Interviewer: The target is an HPt domain-containing protein from Bacteroidota: MEHFEGYKLERPSLNYVENLIGARDLDFEQKFISLLKSEFSWDLGKYLYHIKLGEPRAAAEIVHKLKYKISILGMEKTFLFAEEHKERLHSGDTIFDGDFKEVLKKINVFLEFV

The starting minibinder is: MSEEEREREILRKFEEKLRELAKDPELREAAKLLAKAAEPPAALFLVVLESAESRPPEEAKRFVNDFARKVAGQ

Here is the predicted structure of the unmutated complex.
Amino acid sequence: MEHFEGYKLERPSLNYVENLIGARDLDFEQKFISLLKSEFSWDLGKYLYHIKLGEPRAAAEIVHKLKYKISILGMEKTFLFAEEHKERLHSGDTIFDGDFKEVLKKINVFLEFV
Amino acid sequence: MSEEEREREILRKFEEKLRELAKDPELREAAKLLAKAAEPPAALFLVVLESAESRPPEEAKRFVNDFARKVAGQ
């Protein structure tokens, strides 16, 4: 499963958001980024909650939401890893939880400074 | 309004917009990608649509298609 190693080097980026509408639009960017930050924070909390309670299928639904934000942040290899983690969680397998938490920490730190 | 009520309203509006997108052949694939995304980024998409409202139709379609592909990891 070769994509696991490549995702560890990926950094989140706002390039997609900054170029989405073809020209800089600071009102759009501010609204979108503010919402991205708040939704990520909410999803992170719900993921941790469901993992703590031993609810891997519920956690998988949250991973599904988080992978959209991962993609928006330009983390294409991490998106594939999140998809694998989600599929594992659907079958009750939490083998990738530790690695996924490191991904979430990296994104959380980045978004705190944006 | 509670967070649950707000979330339901956002999803209702998102679904309404998906039905509108599906009527346009140029946006039908975007509508499929977004619909497939169980618990999709509805609020983020509505912000994209709001920005697109002030743009020429062809530019607005590009925004929608680009966002849908990004959400799908394409």

All structures and binding outcomes here are computed, not measured.

Were the binder to carry V71->M, how would it fare against the starting design?

Designer: Likely on par, so the start remains the running best. In binder helix 4, valine rests against target Y68. Methionine also reaches target I72, with no predicted benefit.

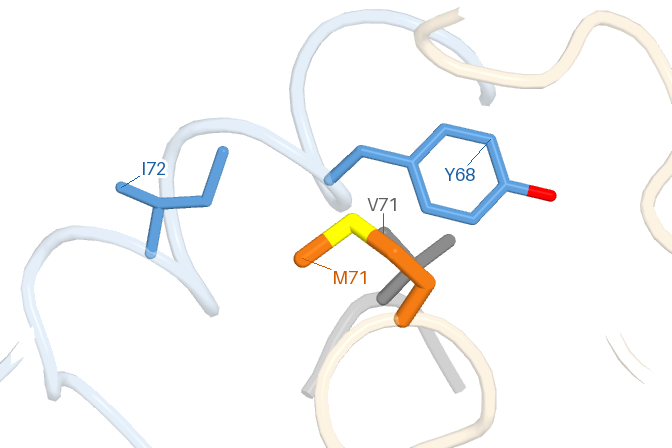
V71->M beside target Y68 and I72, with the old side chain gray, the new one orange and target residues blue. Each close-up shows one of several predicted models, with close polar atoms joined by dashes; the text counts only contacts that most of the models share.

Interviewer: How would you categorise E39->T?

Designer: Affinity-neutral in the prediction, and not kept. This binder loop residue loses its salt bridge to target K65 but still touches it. It also stops placing a negative charge near target E61, so the effects may cancel.

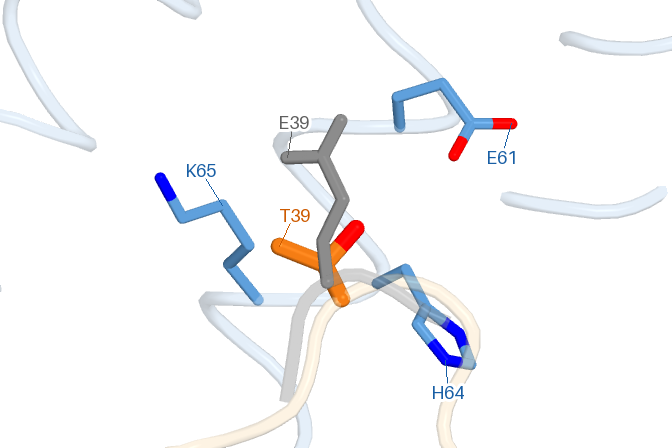
E39->T near target E61, H64 and K65.

Interviewer: Should K36->Y/F67->Q be considered a gain-of-binding variant?

Designer: No, it is predicted to lose binding, and no reliable pose emerges. Binder K36, in helix 2, has no lasting target contact, whereas F67, in helix 4, nestles against target Y16, F32 and I72. Putting a polar amide in that hydrophobic patch is the likelier cause, though the pair cannot prove it.

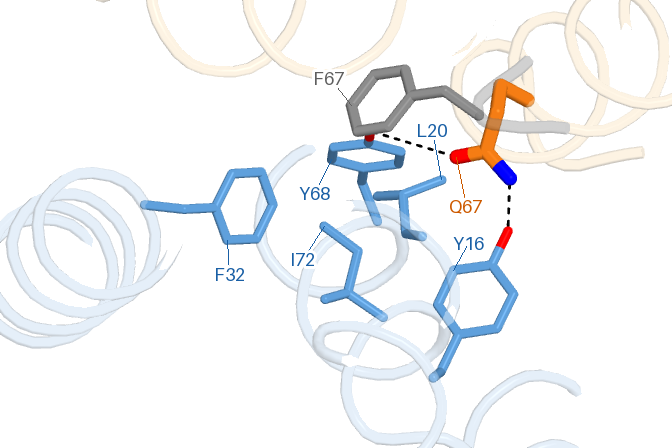
F67->Q among target Y16, F32 and I72.

Interviewer: Is E59->F/D66->L a downgrade from the running best?

Designer: Yes, a predicted downgrade, with the binder's placement uncertain. Both mutations swap acids on binder helix 4 for hydrophobic residues. Beforehand, E59 makes no consistent contact and D66 only grazes target Y16 and L20, so the contacts don't explain the loss.

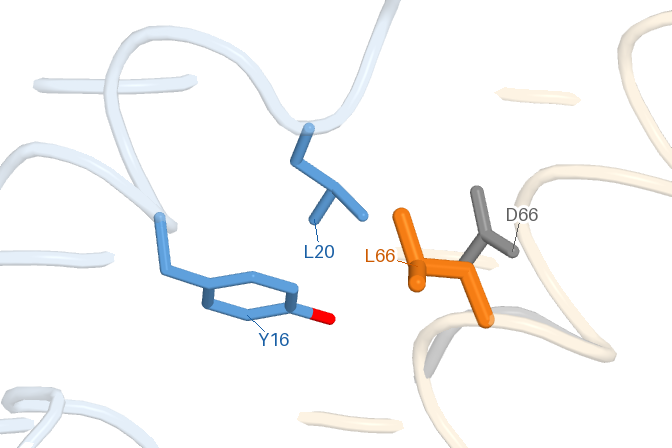
D66->L near target Y16 and L20, with the variant laid onto the earlier pose.

Interviewer: How would a binder carrying E39->D/F67->Q fare?

Designer: Likely worse, again without a dependable pose. The acid facing target K65 shortens, and the ring against target Y16, F32 and I72 disappears. Two losing pairs now share F67->Q, which suggests the ring matters.

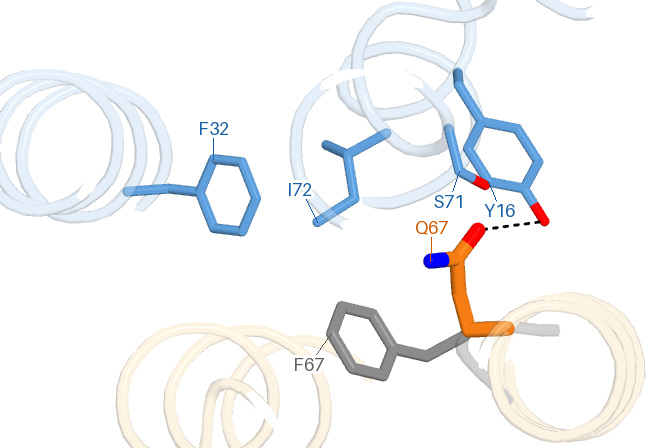
F67->Q with target Y16, F32, S71 and I72.

Interviewer: Which category does E39->D/S51->A fall into?

Designer: Strongly affinity-enhancing, as modelled, and it becomes the running best. Aspartate keeps the salt bridge to target K65 without sitting close to target E61. In binder helix 3, alanine retains serine's contact with target F28 and adds I21, while binder V48 gains target L20. Less repulsion and a more hydrophobic surface could both help, but neither mutation is tested alone.

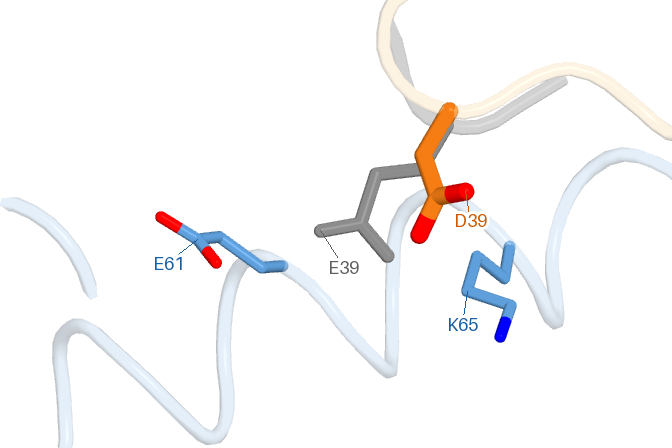
E39->D beside target E61 and K65.

Interviewer: Does P40->L count as a gain of binding?

Designer: No, it is expected to lose a great deal, and no trustworthy pose is found. This binder proline only brushes target Y68, so its value may lie in holding the loop in shape.

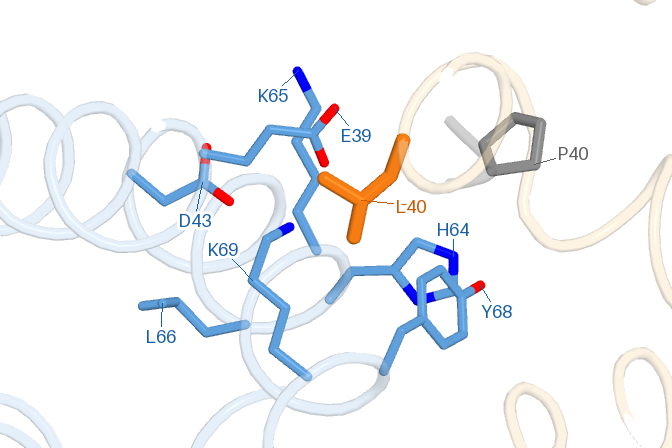
P40->L with target H64, K65, Y68 and K69.

Interviewer: Should L44->I be considered a downgrade?

Designer: Yes, the prediction is a downgrade. In binder helix 3, isoleucine keeps leucine's contacts with target F32, L35 and L36 and adds target E39 and Y68. However, binder A37 and P41 leave target Y68, and binder A38 loses its backbone hydrogen bond to target H64. Branching nearer the backbone may shift the fit at the loop's expense.

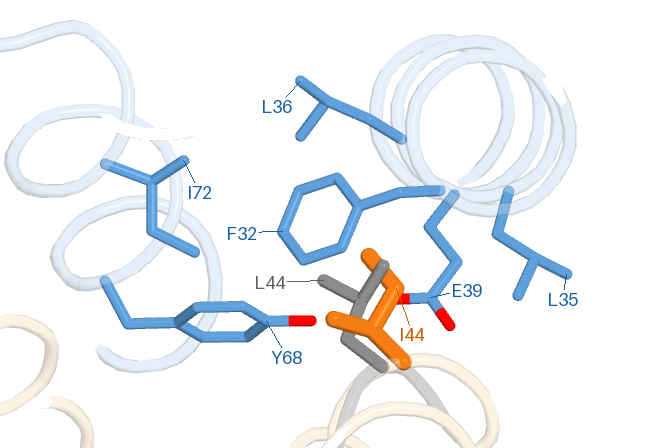
L44->I among target F32, L35, L36, E39 and Y68.

Interviewer: Were the binder to carry D66->N, how would it compare?

Designer: Likely better, and the mutation is carried forward. Where aspartate hardly meets the target, asparagine hydrogen-bonds to target Y16 and lies against L20. A neutral amide probably suits this largely hydrophobic edge better than a charge does.

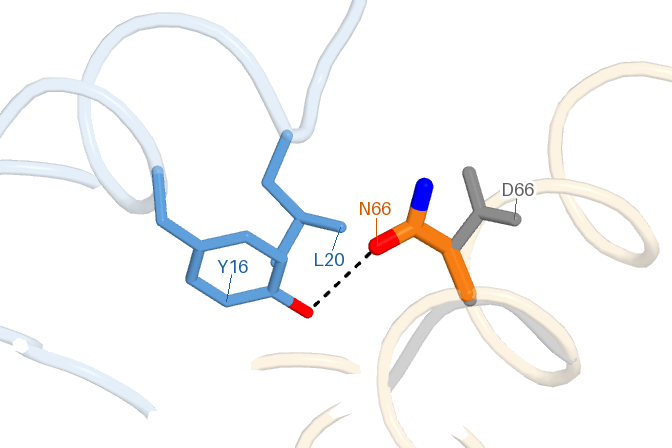
D66->N beside target Y16 and L20.

Interviewer: How do you classify F63->I?

Designer: As predicted to enhance affinity, so it joins the running best. Either side chain on binder helix 4 contacts target L20 and I21, but binder R55 now reaches I21 too. The smaller residue may let its neighbours settle closer.

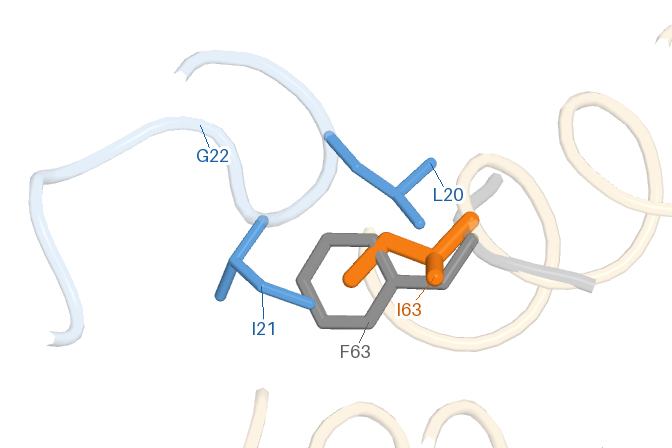
F63->I near target L20, I21 and G22.

Interviewer: Is P41->N/V47->R a gain-of-binding variant?

Designer: No, modelled binding falls sharply. Binder N41 still touches target Y68 and hydrogen-bonds to K69, but the loop loses its hydrogen bond to target H64 and its salt bridge to K65. In helix 3, arginine keeps valine's contacts with target F28, K31 and F32 while bringing a positive charge beside that lysine. Either mutation could be responsible.

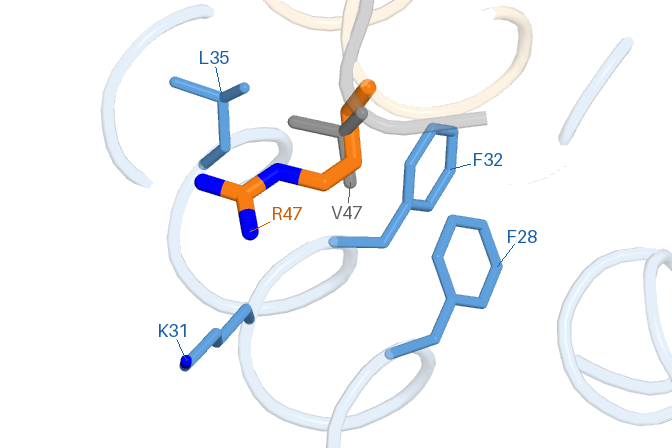
V47->R among target F28, K31, F32 and L35.

Interviewer: Would L44->A be a step down from the running best?

Designer: Yes, a large predicted downgrade. Leucine spans target F32, L35 and L36. With alanine the binder adopts a different pose, where this residue meets target Y16 and F32. A methyl group seems too small to anchor helix 3.

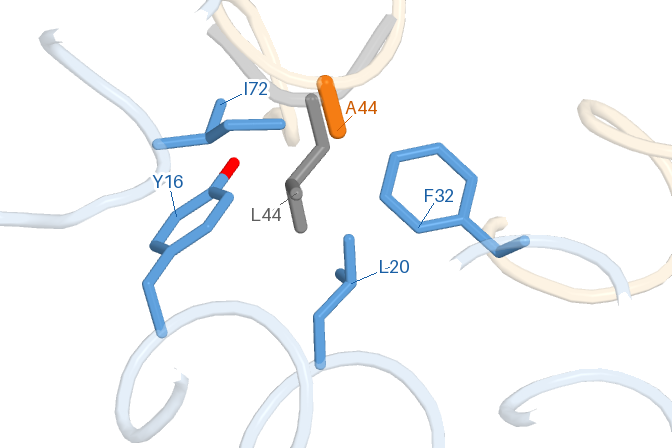
L44->A near target Y16, L20, F32 and I72, with the old binder laid onto the new pose.

Interviewer: How would the binder fare with I63->W?

Designer: Likely worse. Tryptophan still contacts target L20 and I21 and adds a hydrogen bond to L20's backbone. Yet binder A51 and R55 lose target I21, and binder D39 loses its salt bridge. As with phenylalanine, a bulky ring may keep neighbours away.

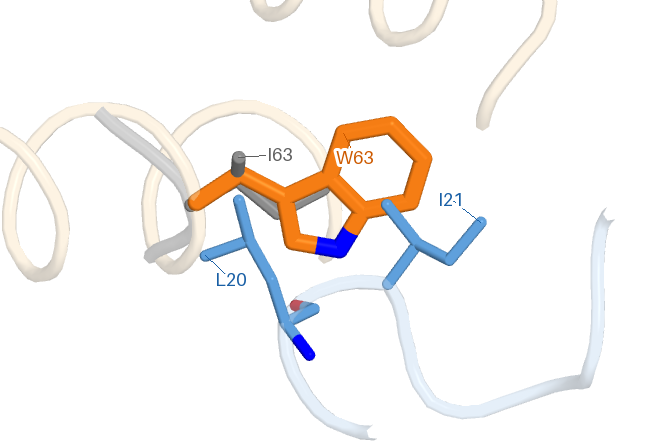
I63->W beside target L20 and I21.

Interviewer: How would you categorise A72->G?

Designer: Affinity-enhancing by computation, making a new running best. Alanine in binder helix 4 skims target F79, and glycine has no stable contact. Elsewhere, binder A38 gains packing with target H64, V71 with target I72, and Q74 a hydrogen bond to target S71, while some contacts go, including binder D39's salt bridge. Glycine may let the helix end adjust.

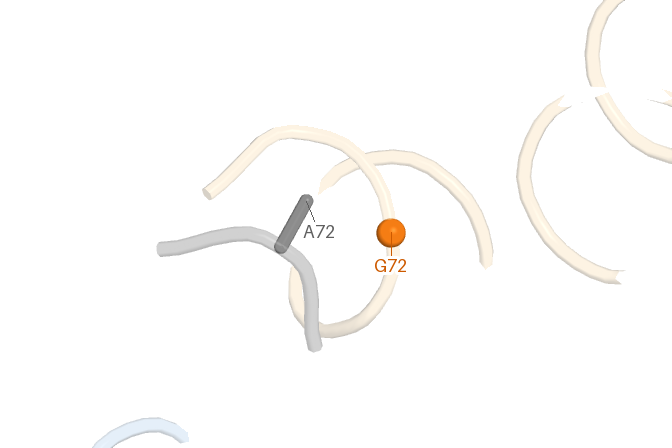
A72->G, with no target residue close enough to draw.

Interviewer: Should P41->E/K70->V be called a gain of binding?

Designer: No, a heavy loss is predicted. Binder residue 41 leaves target Y68, and binder A38 loses its backbone hydrogen bonds to target H64 and Y68. In helix 4, valine preserves the contact with target Y16 and the backbone bond to S71, but lacks lysine's hydrogen bond to that serine's backbone. This round cannot separate the two effects.

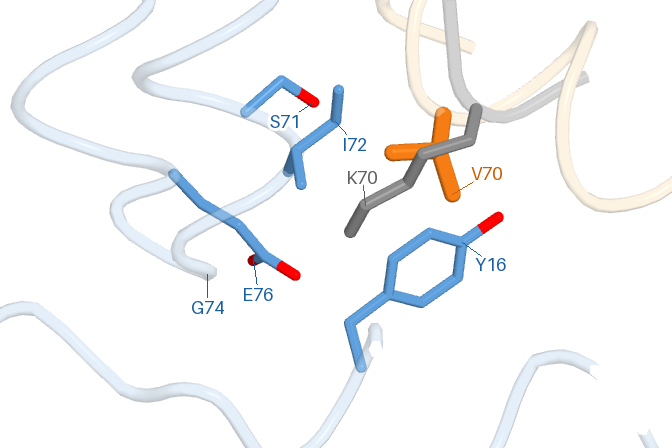
K70->V near target Y16, S71 and I72.

Interviewer: Is E50->N a downgrade?

Designer: Yes, it is expected to be. Glutamate in binder helix 3 forms a salt bridge with target K31, while the shorter, neutral asparagine finds no steady partner. Losing the charge pair is a plausible cause, though binder A38's backbone bonds also vanish.

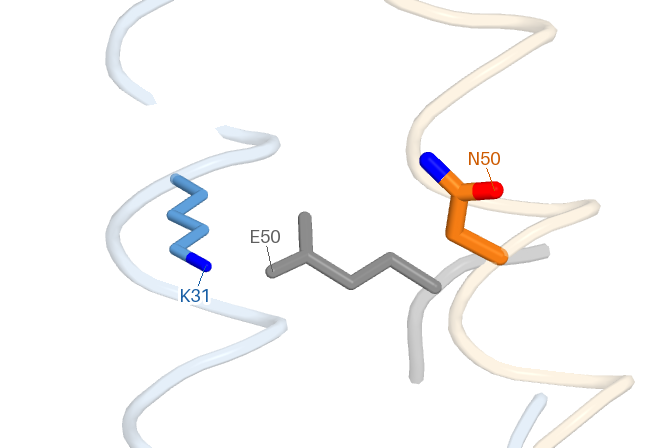
E50->N beside target K31.

Interviewer: Were the binder to carry N66->Q, how would it do?

Designer: Likely on par, so asparagine stays. Glutamine gives up the contact with target L20 and bonds to target Y16 through the backbone. Binder R62 gains a hydrogen bond to target L20's backbone, which may compensate.

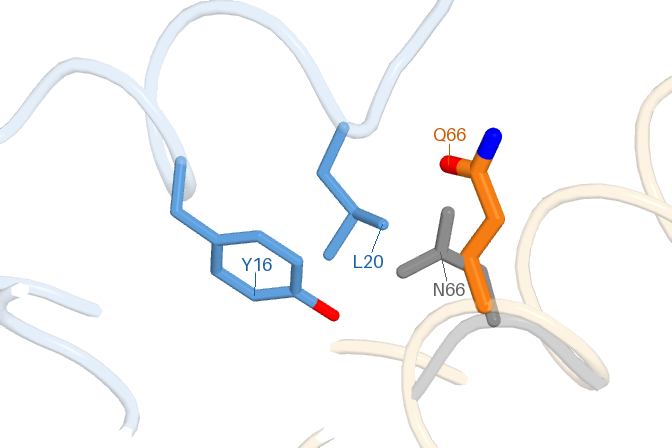
N66->Q near target Y16 and L20.

Interviewer: Which category fits P41->F?

Designer: Affinity-reducing, according to the prediction. Proline sits against target Y68, whereas phenylalanine makes no lasting contact, and binder A38 again loses its bonds to target H64 and Y68. This single mutation supports the idea that proline shapes the loop.

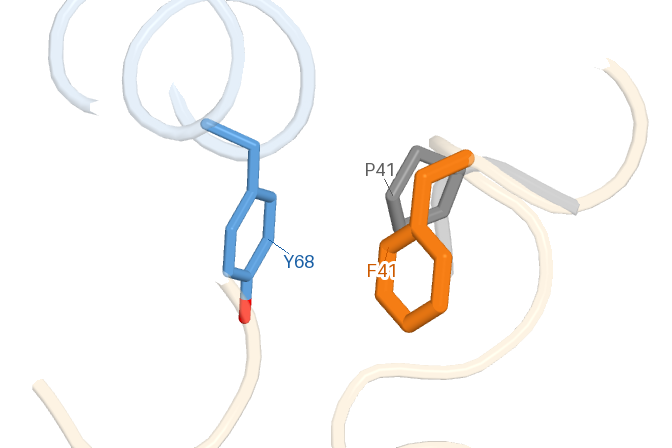
P41->F with target Y68.

Interviewer: Which design is best overall?

Designer: The one carrying E39->D/S51->A/F63->I/D66->N/A72->G, predicted to bind far better than the start, with a confidently modelled interface: MSEEEREREILRKFEEKLRELAKDPELREAAKLLAKAADPPAALFLVVLEAAESRPPEEAKRIVNNFARKVGGQ

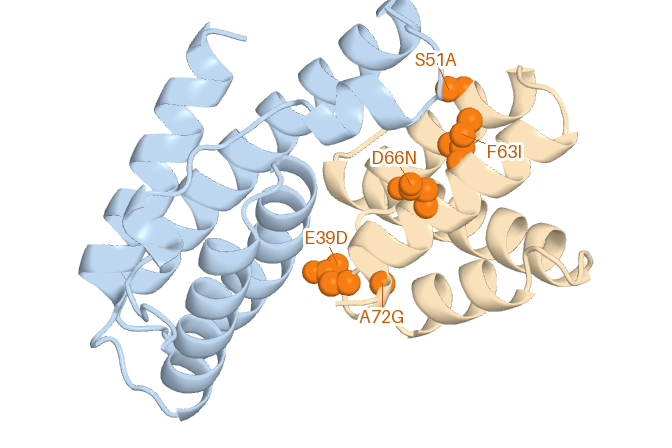
The final complex, with the target pale blue, the binder pale orange and side chains that differ from the start as orange spheres.

Interviewer: What does this target want from a binder?

Designer: The predictions favor a hydrophobic face with carefully sized side chains. On binder helix 3, L44, V47, V48 and A51 cover the patch around target F28, F32 and L35, with leucine preferred over isoleucine or alanine at 44. On helix 4, I63 suits target L20 and I21 better than the aromatic rings tried, F67 meets target Y16, F32 and I72, and V71 meets target Y68 and I72.

Around that face, they favor an acid at binder 50 opposite target K31, a neutral amide at 66 beside target Y16, and glycine at 72. The best design also keeps binder K70 bonded to target S71 and binder D39 against target K65, where a salt bridge appears dispensable. Prolines at binder 40 and 41 seem to position A38's backbone against target H64 and Y68.

They disfavor replacing those prolines and, on the weaker evidence of paired mutations, glutamine at 67 or arginine at 47. Extra contacts at one residue are no guarantee of better predicted binding when the loop or neighbouring residues lose theirs.